Side-chain swaps in a nanobody against bacterial ribonuclease H

The target is bacterial ribonuclease H: MICYTDGACKGNPGPAGAGALVVLPDGSRLEGSLALGIATNNVGELAAIGLALDLLEEASVGPEAPVRVFSDSKYVRGVLAQGWKAKANGDLIRGLRTRLAARPGTRLEWVAGHTGLEGNERADALAGMGVAGIVVHRRLPALSGASASTGSVA

The starting binder, numbered sequentially rather than by an antibody scheme: DVQLVESGGGLVQPGGSLRLSCAASGFTSSSYNMGWFRQAPGKEREFIGAILAHGGNPYYAISERGRFTISRDNSKNTLYLQMNSLRPEDTAVYYCAALPFALFLTRRERNYDYWGQGTLVTVSS

Structure prediction before any mutation:
């Protein structure tokens, strides 16, 4: 299973949003956005990880199931995967670390931002909707064959 | 200790409106997202919606169809549920609940750390 995440912020601090897209094994998708109000870019990126985990739980994805969570945030990778010291956002980071530790099948993976990957572009659009105050939560059917939409190399 | 106390429940006629309040105390920080649940007689507890600790727009269960509005006043540490166009099937005990800031779109009651005792809403002519 693959999750795409992105945070967005107009100004820093400013109106912030988070977006996530989960591609399920049957090719169906769960997507969501968060309207975070006034926050920082890093809060938006962290919140997007939390949103992806929320969508996995809604889909009843077990903690051992193999999941790849993509983020383009060096900050998220640093504080959640690489043991960087948290200078700010301590409670949010601690909560996310606890949630990730409870999901041994889930990996955070870094991707270069805005590389044209379809899932990354959708997560960016959802984050932008969150900046605009638009809260999204919906399940979408598979648009193409499941293996084609989930055909990323593990 | 975190305590959540709901108030504002009571008897209301179909088509009426009611505003519930949830007073929160014992928070050592504004690190909790908050939500509303309800439990009708003989049914499982049902998620209504949630609002983030630092603001933003609330997130609602689809079944509410826009009749309910969640808001929060952090200066009073109070969560609100405005219910309009009430129907007999809205009869339930209504609970407010709080969850850690890192949990955003969870509908699962087990993820909520703190719960109020509930306030009864009865919709009947």
């Amino acid at each position: 299973m693959i999750c795409y995440t992105d945070g967005a912020c107009k100004g820093n601090p400013g109106p912030a949003g988070a977006g996530a897209l989960v591609v399920l094994p049957d090719g169906s998708r769960l997507e969501g956005s968060l309207a975070l109000g006034i926050a920082t870019n890093n809060v938006g990126e962290l919140a997007a990880i939390g949103l992806a985990l929320d969508l996995l739980e809604e889909a009843s994805v077990g903690p051992e199931a193999p999941v790849r969570v993509f983020s383009d945030s060096k900050y998220v990778r640093g504080v959640l995967a690489q043991g960087w010291k948290a200078k700010a956002n301590g409670d949010l980071i601690r909560g996310l670390r606890t949630r990730l530790a409870a999901r041994p099948g889930t990996r955070l993976e870094w991707v270069a931002g805005h590389t044209g990957l379809e899932g990354n572009e959708r997560a960016d659009a959802l984050a932008g909707m969150g900046v605009a105050g638009i809260v999204v939560h919906r399940r979408l059917p598979a648009l193409s064959g499941a293996s084609a939409s989930t055909g990323s190399v593990a | 200790d975190v305590q959540l106390v709901e108030s504002g429940g009571g008897l209301v006629q179909p088509g009426g409106s009611l505003r519930l309040s949830c007073a929160a105390s014992g928070f050592t920080s504004s690190s909790y997202n908050m939500g509303w649940f309800r439990q009708a007689p003989g049914k499982e507890r049902e998620f209504i919606g949630a609002i983030l600790a630092h603001g933003g727009n609330p997130y609602y269960a689809i079944s509410e169809r826009g009749r309910f509005t969640i808001s929060r006043d952090n200066s009073k540490n109070t969560l609100y549920l405005q219910m309009n166009s009430l129907r007999p099937e809205d009869t339930a005990v209504y609970y407010c609940a709080a969850l850690p800031f890192a949990l955003f779109l969870t509908r699962r009651e087990r993820n909520y750390d703190y719960w109020g005792q509930g306030t009864l809403v009865t919709v009947s002519s």

All structures and outcomes here are computed predictions, untested by experiment.

Problem. Binder Leu105 rests against target Leu34 and Leu51, and its backbone hydrogen-bonds to Asp54. What does arginine in place of Leu105 do?

Solution. It is predicted to weaken binding, so the starting design remains the baseline. No reliable bound structure emerges, probably because a charged group suits this greasy patch poorly.

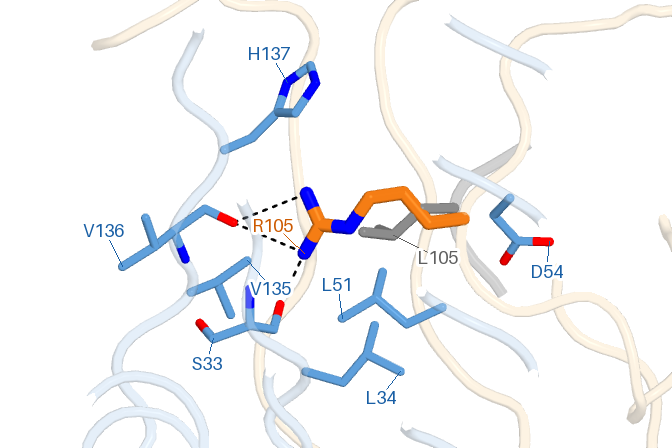
Arginine (orange) in place of Leu105 (gray), with target residues including Leu34, Leu51 and Asp54 (blue). Dashes in these pictures mark polar contacts in a single prediction; the text counts only contacts that most of the models share.

Problem. Binder His54 only grazes target Leu36. What follows from tryptophan in place of His54?

Solution. The modelled interaction gets stronger, and the swap joins the baseline. Tryptophan lies against target Leu36 and Val43, suggesting that its larger ring covers nonpolar surface that histidine scarcely reaches.

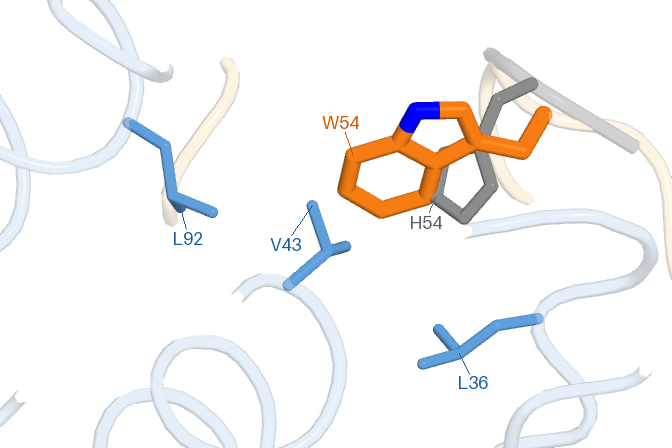
Tryptophan in place of His54, with target Leu36, Val43 and Leu92.

Problem. Binder Pro58 brushes target Val135, while binder Phe104 nestles among target Leu34, Ala47, Gly50 and Leu92, its backbone hydrogen-bonded to Asp54. How do glycine in place of Pro58 and leucine in place of Phe104 fare together?

Solution. Predicted binding is far weaker, and neither is kept. The binder cannot be placed with confidence. Leucine may underfill the pocket, or glycine may loosen the backbone, but this round cannot separate the two.

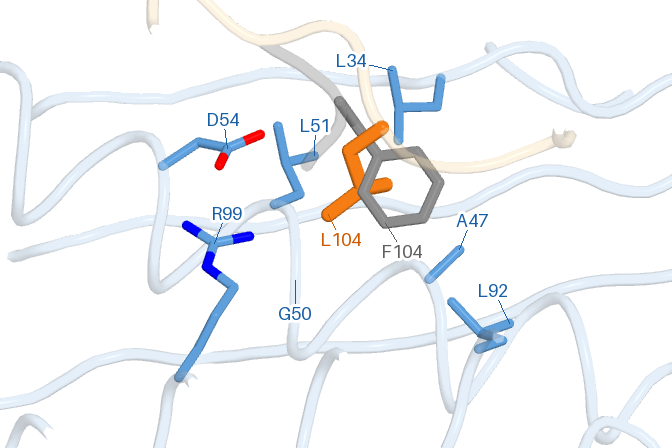
Leucine in place of Phe104, with target Leu34, Ala47, Gly50 and Leu92.

Problem. Binder Phe101 leans on target Asp91 and Leu92. What about valine in place of Phe101?

Solution. This swap is predicted to strengthen binding greatly and is carried forward. Valine touches the same two residues. Elsewhere, binder Asn57 settles against target Gly133, and binder Arg108 loses its hydrogen bond to target Ser60. A compact side chain may fit more easily, but the contacts do not explain so large a gain.

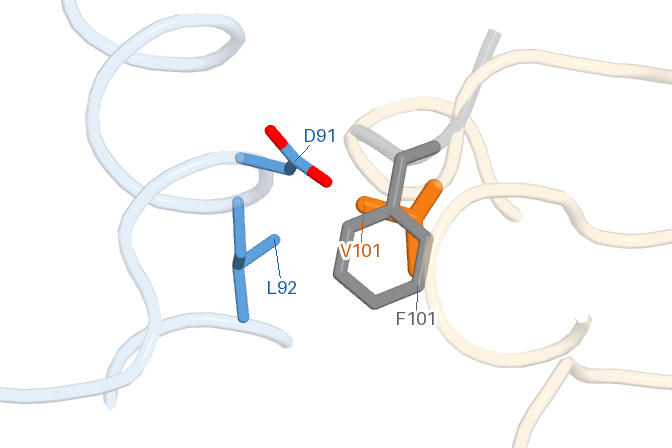
Valine in place of Phe101, with target Asp91 and Leu92.

Problem. Binder Leu52 sits against target Leu34 and Leu36, and binder Gly55 skims the latter. What happens with aspartate in place of Leu52 and alanine in place of Gly55?

Solution. The modelled interaction gets much weaker, and the baseline stands. There is no dependable bound arrangement. Burying a charge against leucines is a plausible cause, though losing glycine's flexibility could also matter.

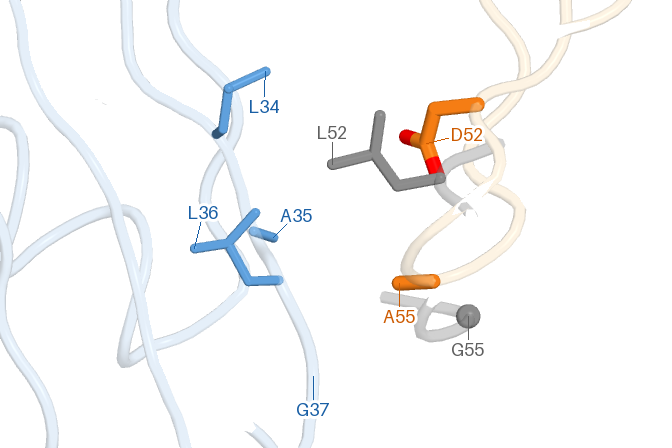
Aspartate in place of Leu52 and alanine in place of Gly55, with target Leu34 through Gly37.

Problem. Binder Leu103 lies along target Arg99. What is the effect of isoleucine in place of Leu103?

Solution. Predicted binding hardly changes, so leucine stays. Isoleucine also meets target Arg99 and seems an equivalent nonpolar partner, although binder Leu105 loses contact with target Leu34.

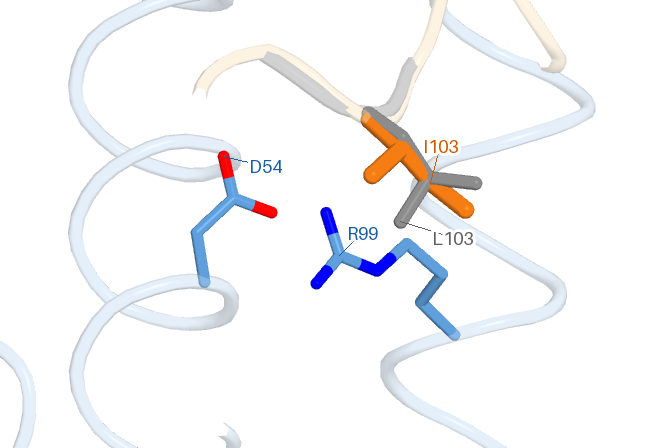
Isoleucine in place of Leu103, with target Asp54 and Arg99.

Problem. Binder Gly56 lightly touches target Ala35, Leu36 and Gly37, and binder Asn111 hydrogen-bonds to target Glu57. What comes of leucine in place of Gly56 with aspartate in place of Asn111?

Solution. The pair is predicted to weaken binding sharply and is dropped. Leucine makes only glancing contacts, aspartate puts a negative charge beside target Glu57, and binder Arg108 loses its hold on that glutamate. Repulsion is a likely contributor, but neither swap is tested alone.

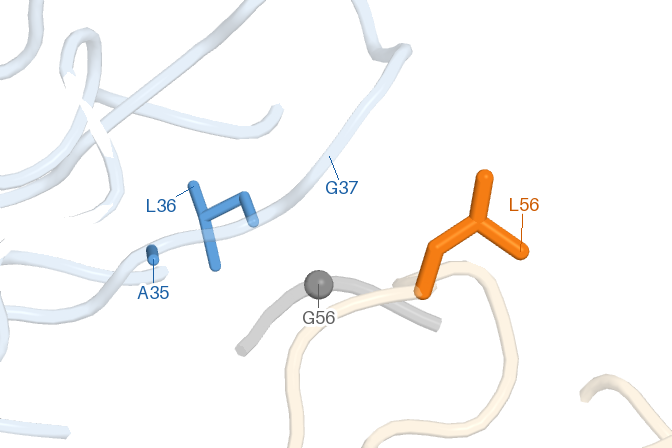
Leucine in place of Gly56, with target Ala35, Leu36 and Gly37.

Problem. Binder Leu103 still rests on target Arg99. How does arginine in place of Leu103 compare?

Solution. The modelled interaction is about as strong, and the baseline is unchanged. Arginine forms a salt bridge with target Glu57 but lies against the similarly charged Arg99, so attraction and repulsion may cancel. Several contacts elsewhere also come and go.

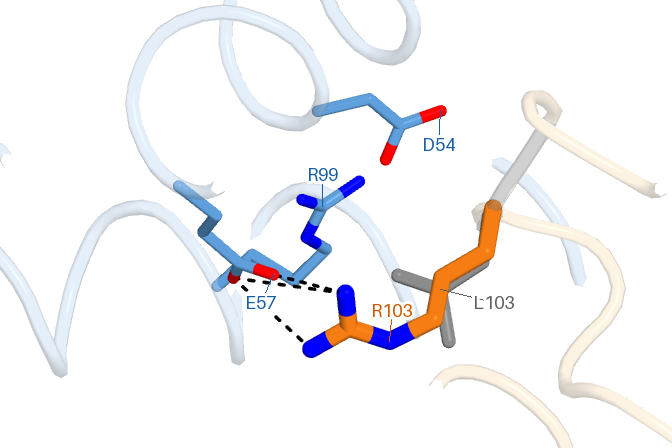
Arginine in place of Leu103, with target Asp54, Glu57 and Arg99.

Problem. Binder Asn57 hydrogen-bonds to the backbones of target Ala35 and Gly133 and presses on the latter, while binder Leu103 meets target Arg99. What do threonine in place of Asn57 and tyrosine in place of Leu103 do?

Solution. Together they are predicted to strengthen binding, and both enter the baseline. Threonine keeps both hydrogen bonds and now leans on target Val135, while tyrosine lies against Arg99. Binder Leu52 loses contact with target Leu34. Threonine's methyl group may suit valine, and an aromatic ring may suit arginine, but neither swap can be credited alone.

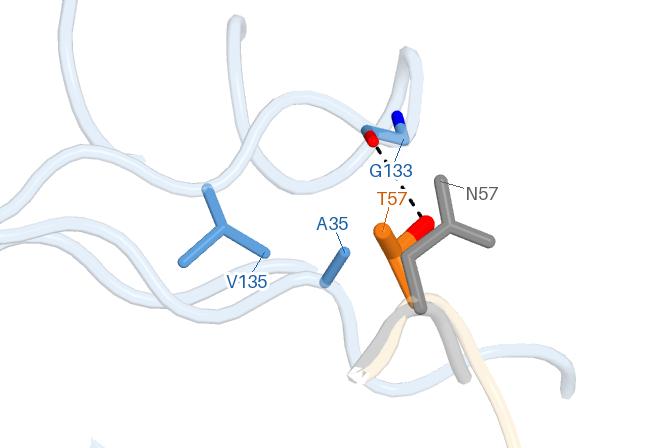
Threonine in place of Asn57, with target Ala35, Gly133 and Val135.

Problem. Binder Gly56 just reaches target Ala35, Leu36 and Gly37. What results from alanine in place of Gly56?

Solution. The modelled interaction gets weaker, so glycine stays. Alanine contacts target Leu36, and binder Trp54 gains a hydrogen bond there but leaves target Ala39 and Leu92. Binder Thr57 loses its backbone bond to target Ala35. Even a methyl group appears to shift this loop.

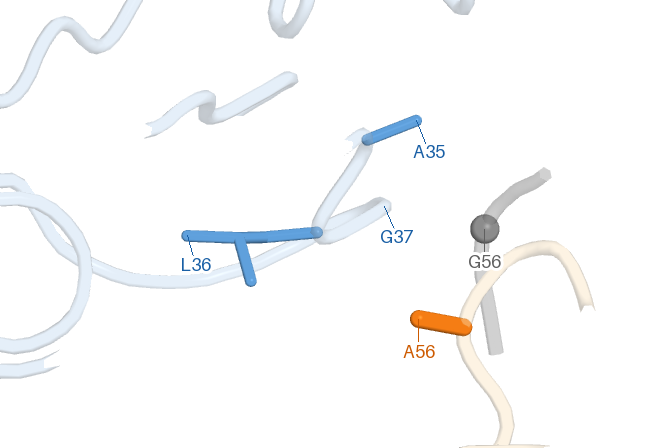
Alanine in place of Gly56, with target Ala35, Leu36 and Gly37.

Problem. Binder Tyr59 covers target Val135 and His137 and hydrogen-bonds to the histidine. How does glycine in place of Tyr59 fare?

Solution. Predicted binding falls steeply, and the swap is set aside. Glycine only grazes target Val135, and binder Trp54 loses target Ala39. Removing the ring and its hydrogen bond probably accounts for much of the loss.

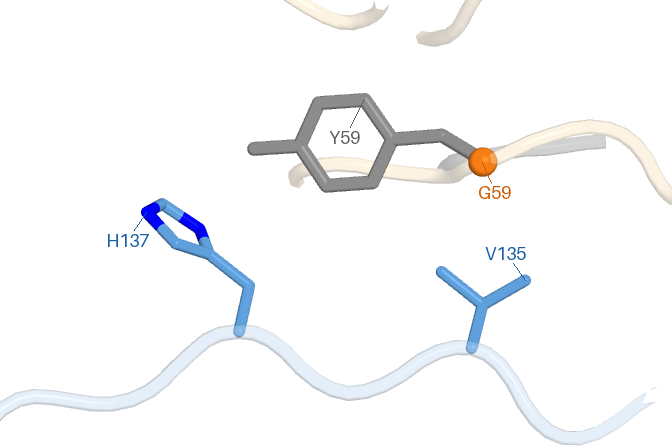
Glycine in place of Tyr59, with target Val135 and His137.

Problem. Binder Thr57 hydrogen-bonds to target Ala35 and Gly133 and touches Val135. What about tryptophan in place of Thr57?

Solution. It is predicted to weaken binding, so threonine remains. Tryptophan keeps the backbone bond to target Ala35 and lies against Ala35 and Gly133, but gives up the Gly133 hydrogen bond and the Val135 contact. Binder Trp54 and Tyr59 also lose packing, suggesting that the bulk displaces its neighbours.

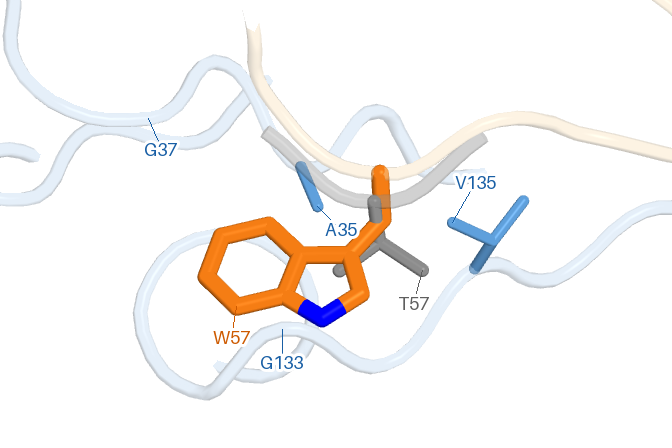
Tryptophan in place of Thr57, with target Ala35, Gly133 and Val135.

Problem. Binder Trp54 now spans target Leu36, Ala39, Val43 and Leu92. What does methionine in place of Trp54 do?

Solution. The modelled interaction holds roughly steady, and tryptophan is retained. Methionine reaches only target Leu36 and Val43, and binder Leu52 slips off that leucine. Covering those two residues may be what matters most here.

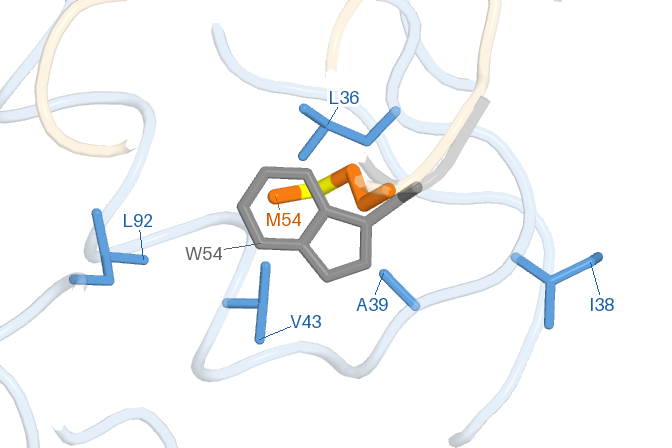
Methionine in place of Trp54, with target Leu36, Ala39, Val43 and Leu92.

Problem. Binder Tyr103 rests on target Arg99, while binder Arg108 lies against target Glu57 and hydrogen-bonds to its backbone. What follows from asparagine in place of Tyr103 and lysine in place of Arg108?

Solution. Binding is predicted to weaken greatly, and both are discarded. Each new side chain makes only faint contact. Despite new hydrogen bonds elsewhere, binder Trp54 loses some packing and Thr57 its backbone bond to target Ala35. Asparagine may be too short to cover target Arg99, though this round does not isolate it.

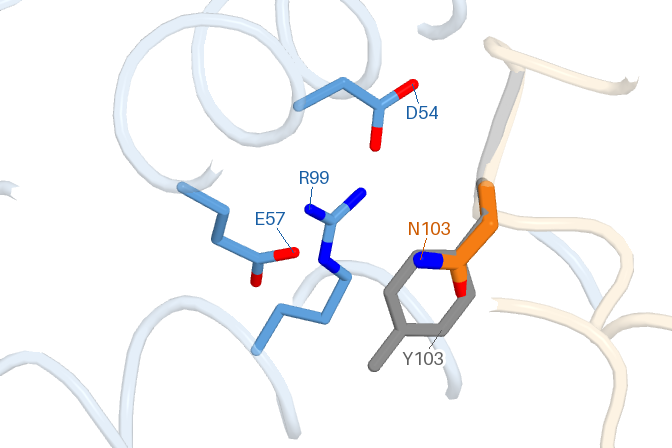
Asparagine in place of Tyr103, with target Asp54, Glu57 and Arg99.

Problem. Binder Tyr59 contacts target Val135 and His137, with a hydrogen bond to the latter. What happens with asparagine in place of Tyr59?

Solution. The modelled interaction gets weaker, leaving the baseline as it is. Asparagine keeps target Val135 but misses His137, and binder Trp54 loses target Ala39. Tyrosine's longer reach seems to count.

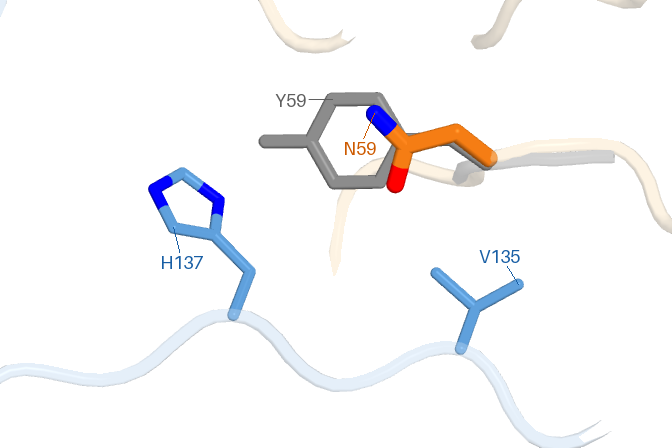
Asparagine in place of Tyr59, with target Val135 and His137.

Problem. Binder Arg108 leans on target Glu57 and hydrogen-bonds to its backbone. How does leucine in place of Arg108 compare?

Solution. Predicted binding is about the same, and arginine stays. Leucine merely brushes target Glu57, and binder Trp54 loses target Ala39. The arginine's contacts thus look dispensable, which hints that position 103 drives the loss in the round pairing asparagine with lysine.

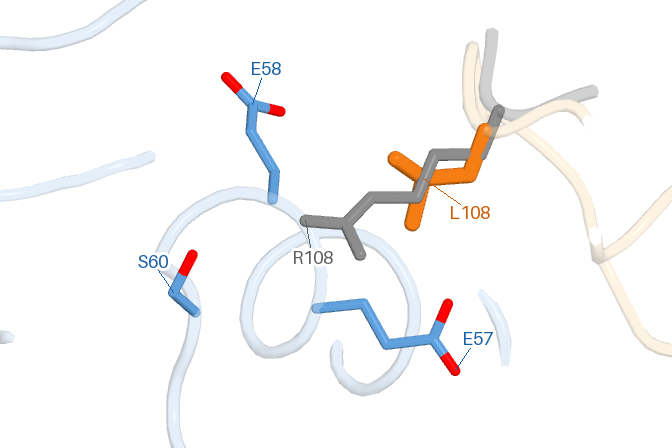
Leucine in place of Arg108, with target Glu57, Glu58 and Ser60.

The best design overall carries Trp54, Thr57, Val101 and Tyr103. Its interface is modelled with confidence, and it is predicted to bind far more strongly than the start: DVQLVESGGGLVQPGGSLRLSCAASGFTSSSYNMGWFRQAPGKEREFIGAILAWGGTPYYAISERGRFTISRDNSKNTLYLQMNSLRPEDTAVYYCAALPVAYFLTRRERNYDYWGQGTLVTVSS

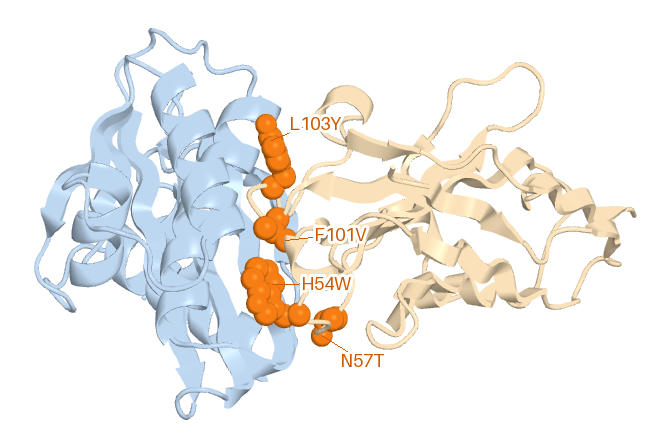
The final complex, with the target pale blue, the binder pale orange and side chains that differ from the start as orange spheres.

The predictions favor a binder that covers this target's nonpolar surface, with Phe104 and Leu105 around target Leu34, Leu52 against target Leu36, and tryptophan or methionine at position 54 over target Leu36 and Val43. At binder position 101 they strongly prefer valine to phenylalanine. Position 103 accepts several side chains large enough to lie along target Arg99, and position 108 tolerates leucine.

They also favor a compact Gly56 and Thr57 in the binder, allowing hydrogen bonds to the target backbone, and Tyr59 reaching target Val135 and His137. They disfavor arginine at binder position 105, added bulk at 56, tryptophan at 57 and short side chains at 59. With less certainty, because those swaps come in pairs, they also argue against aspartate facing the target's leucines or Glu57, and against shrinking binder Phe104.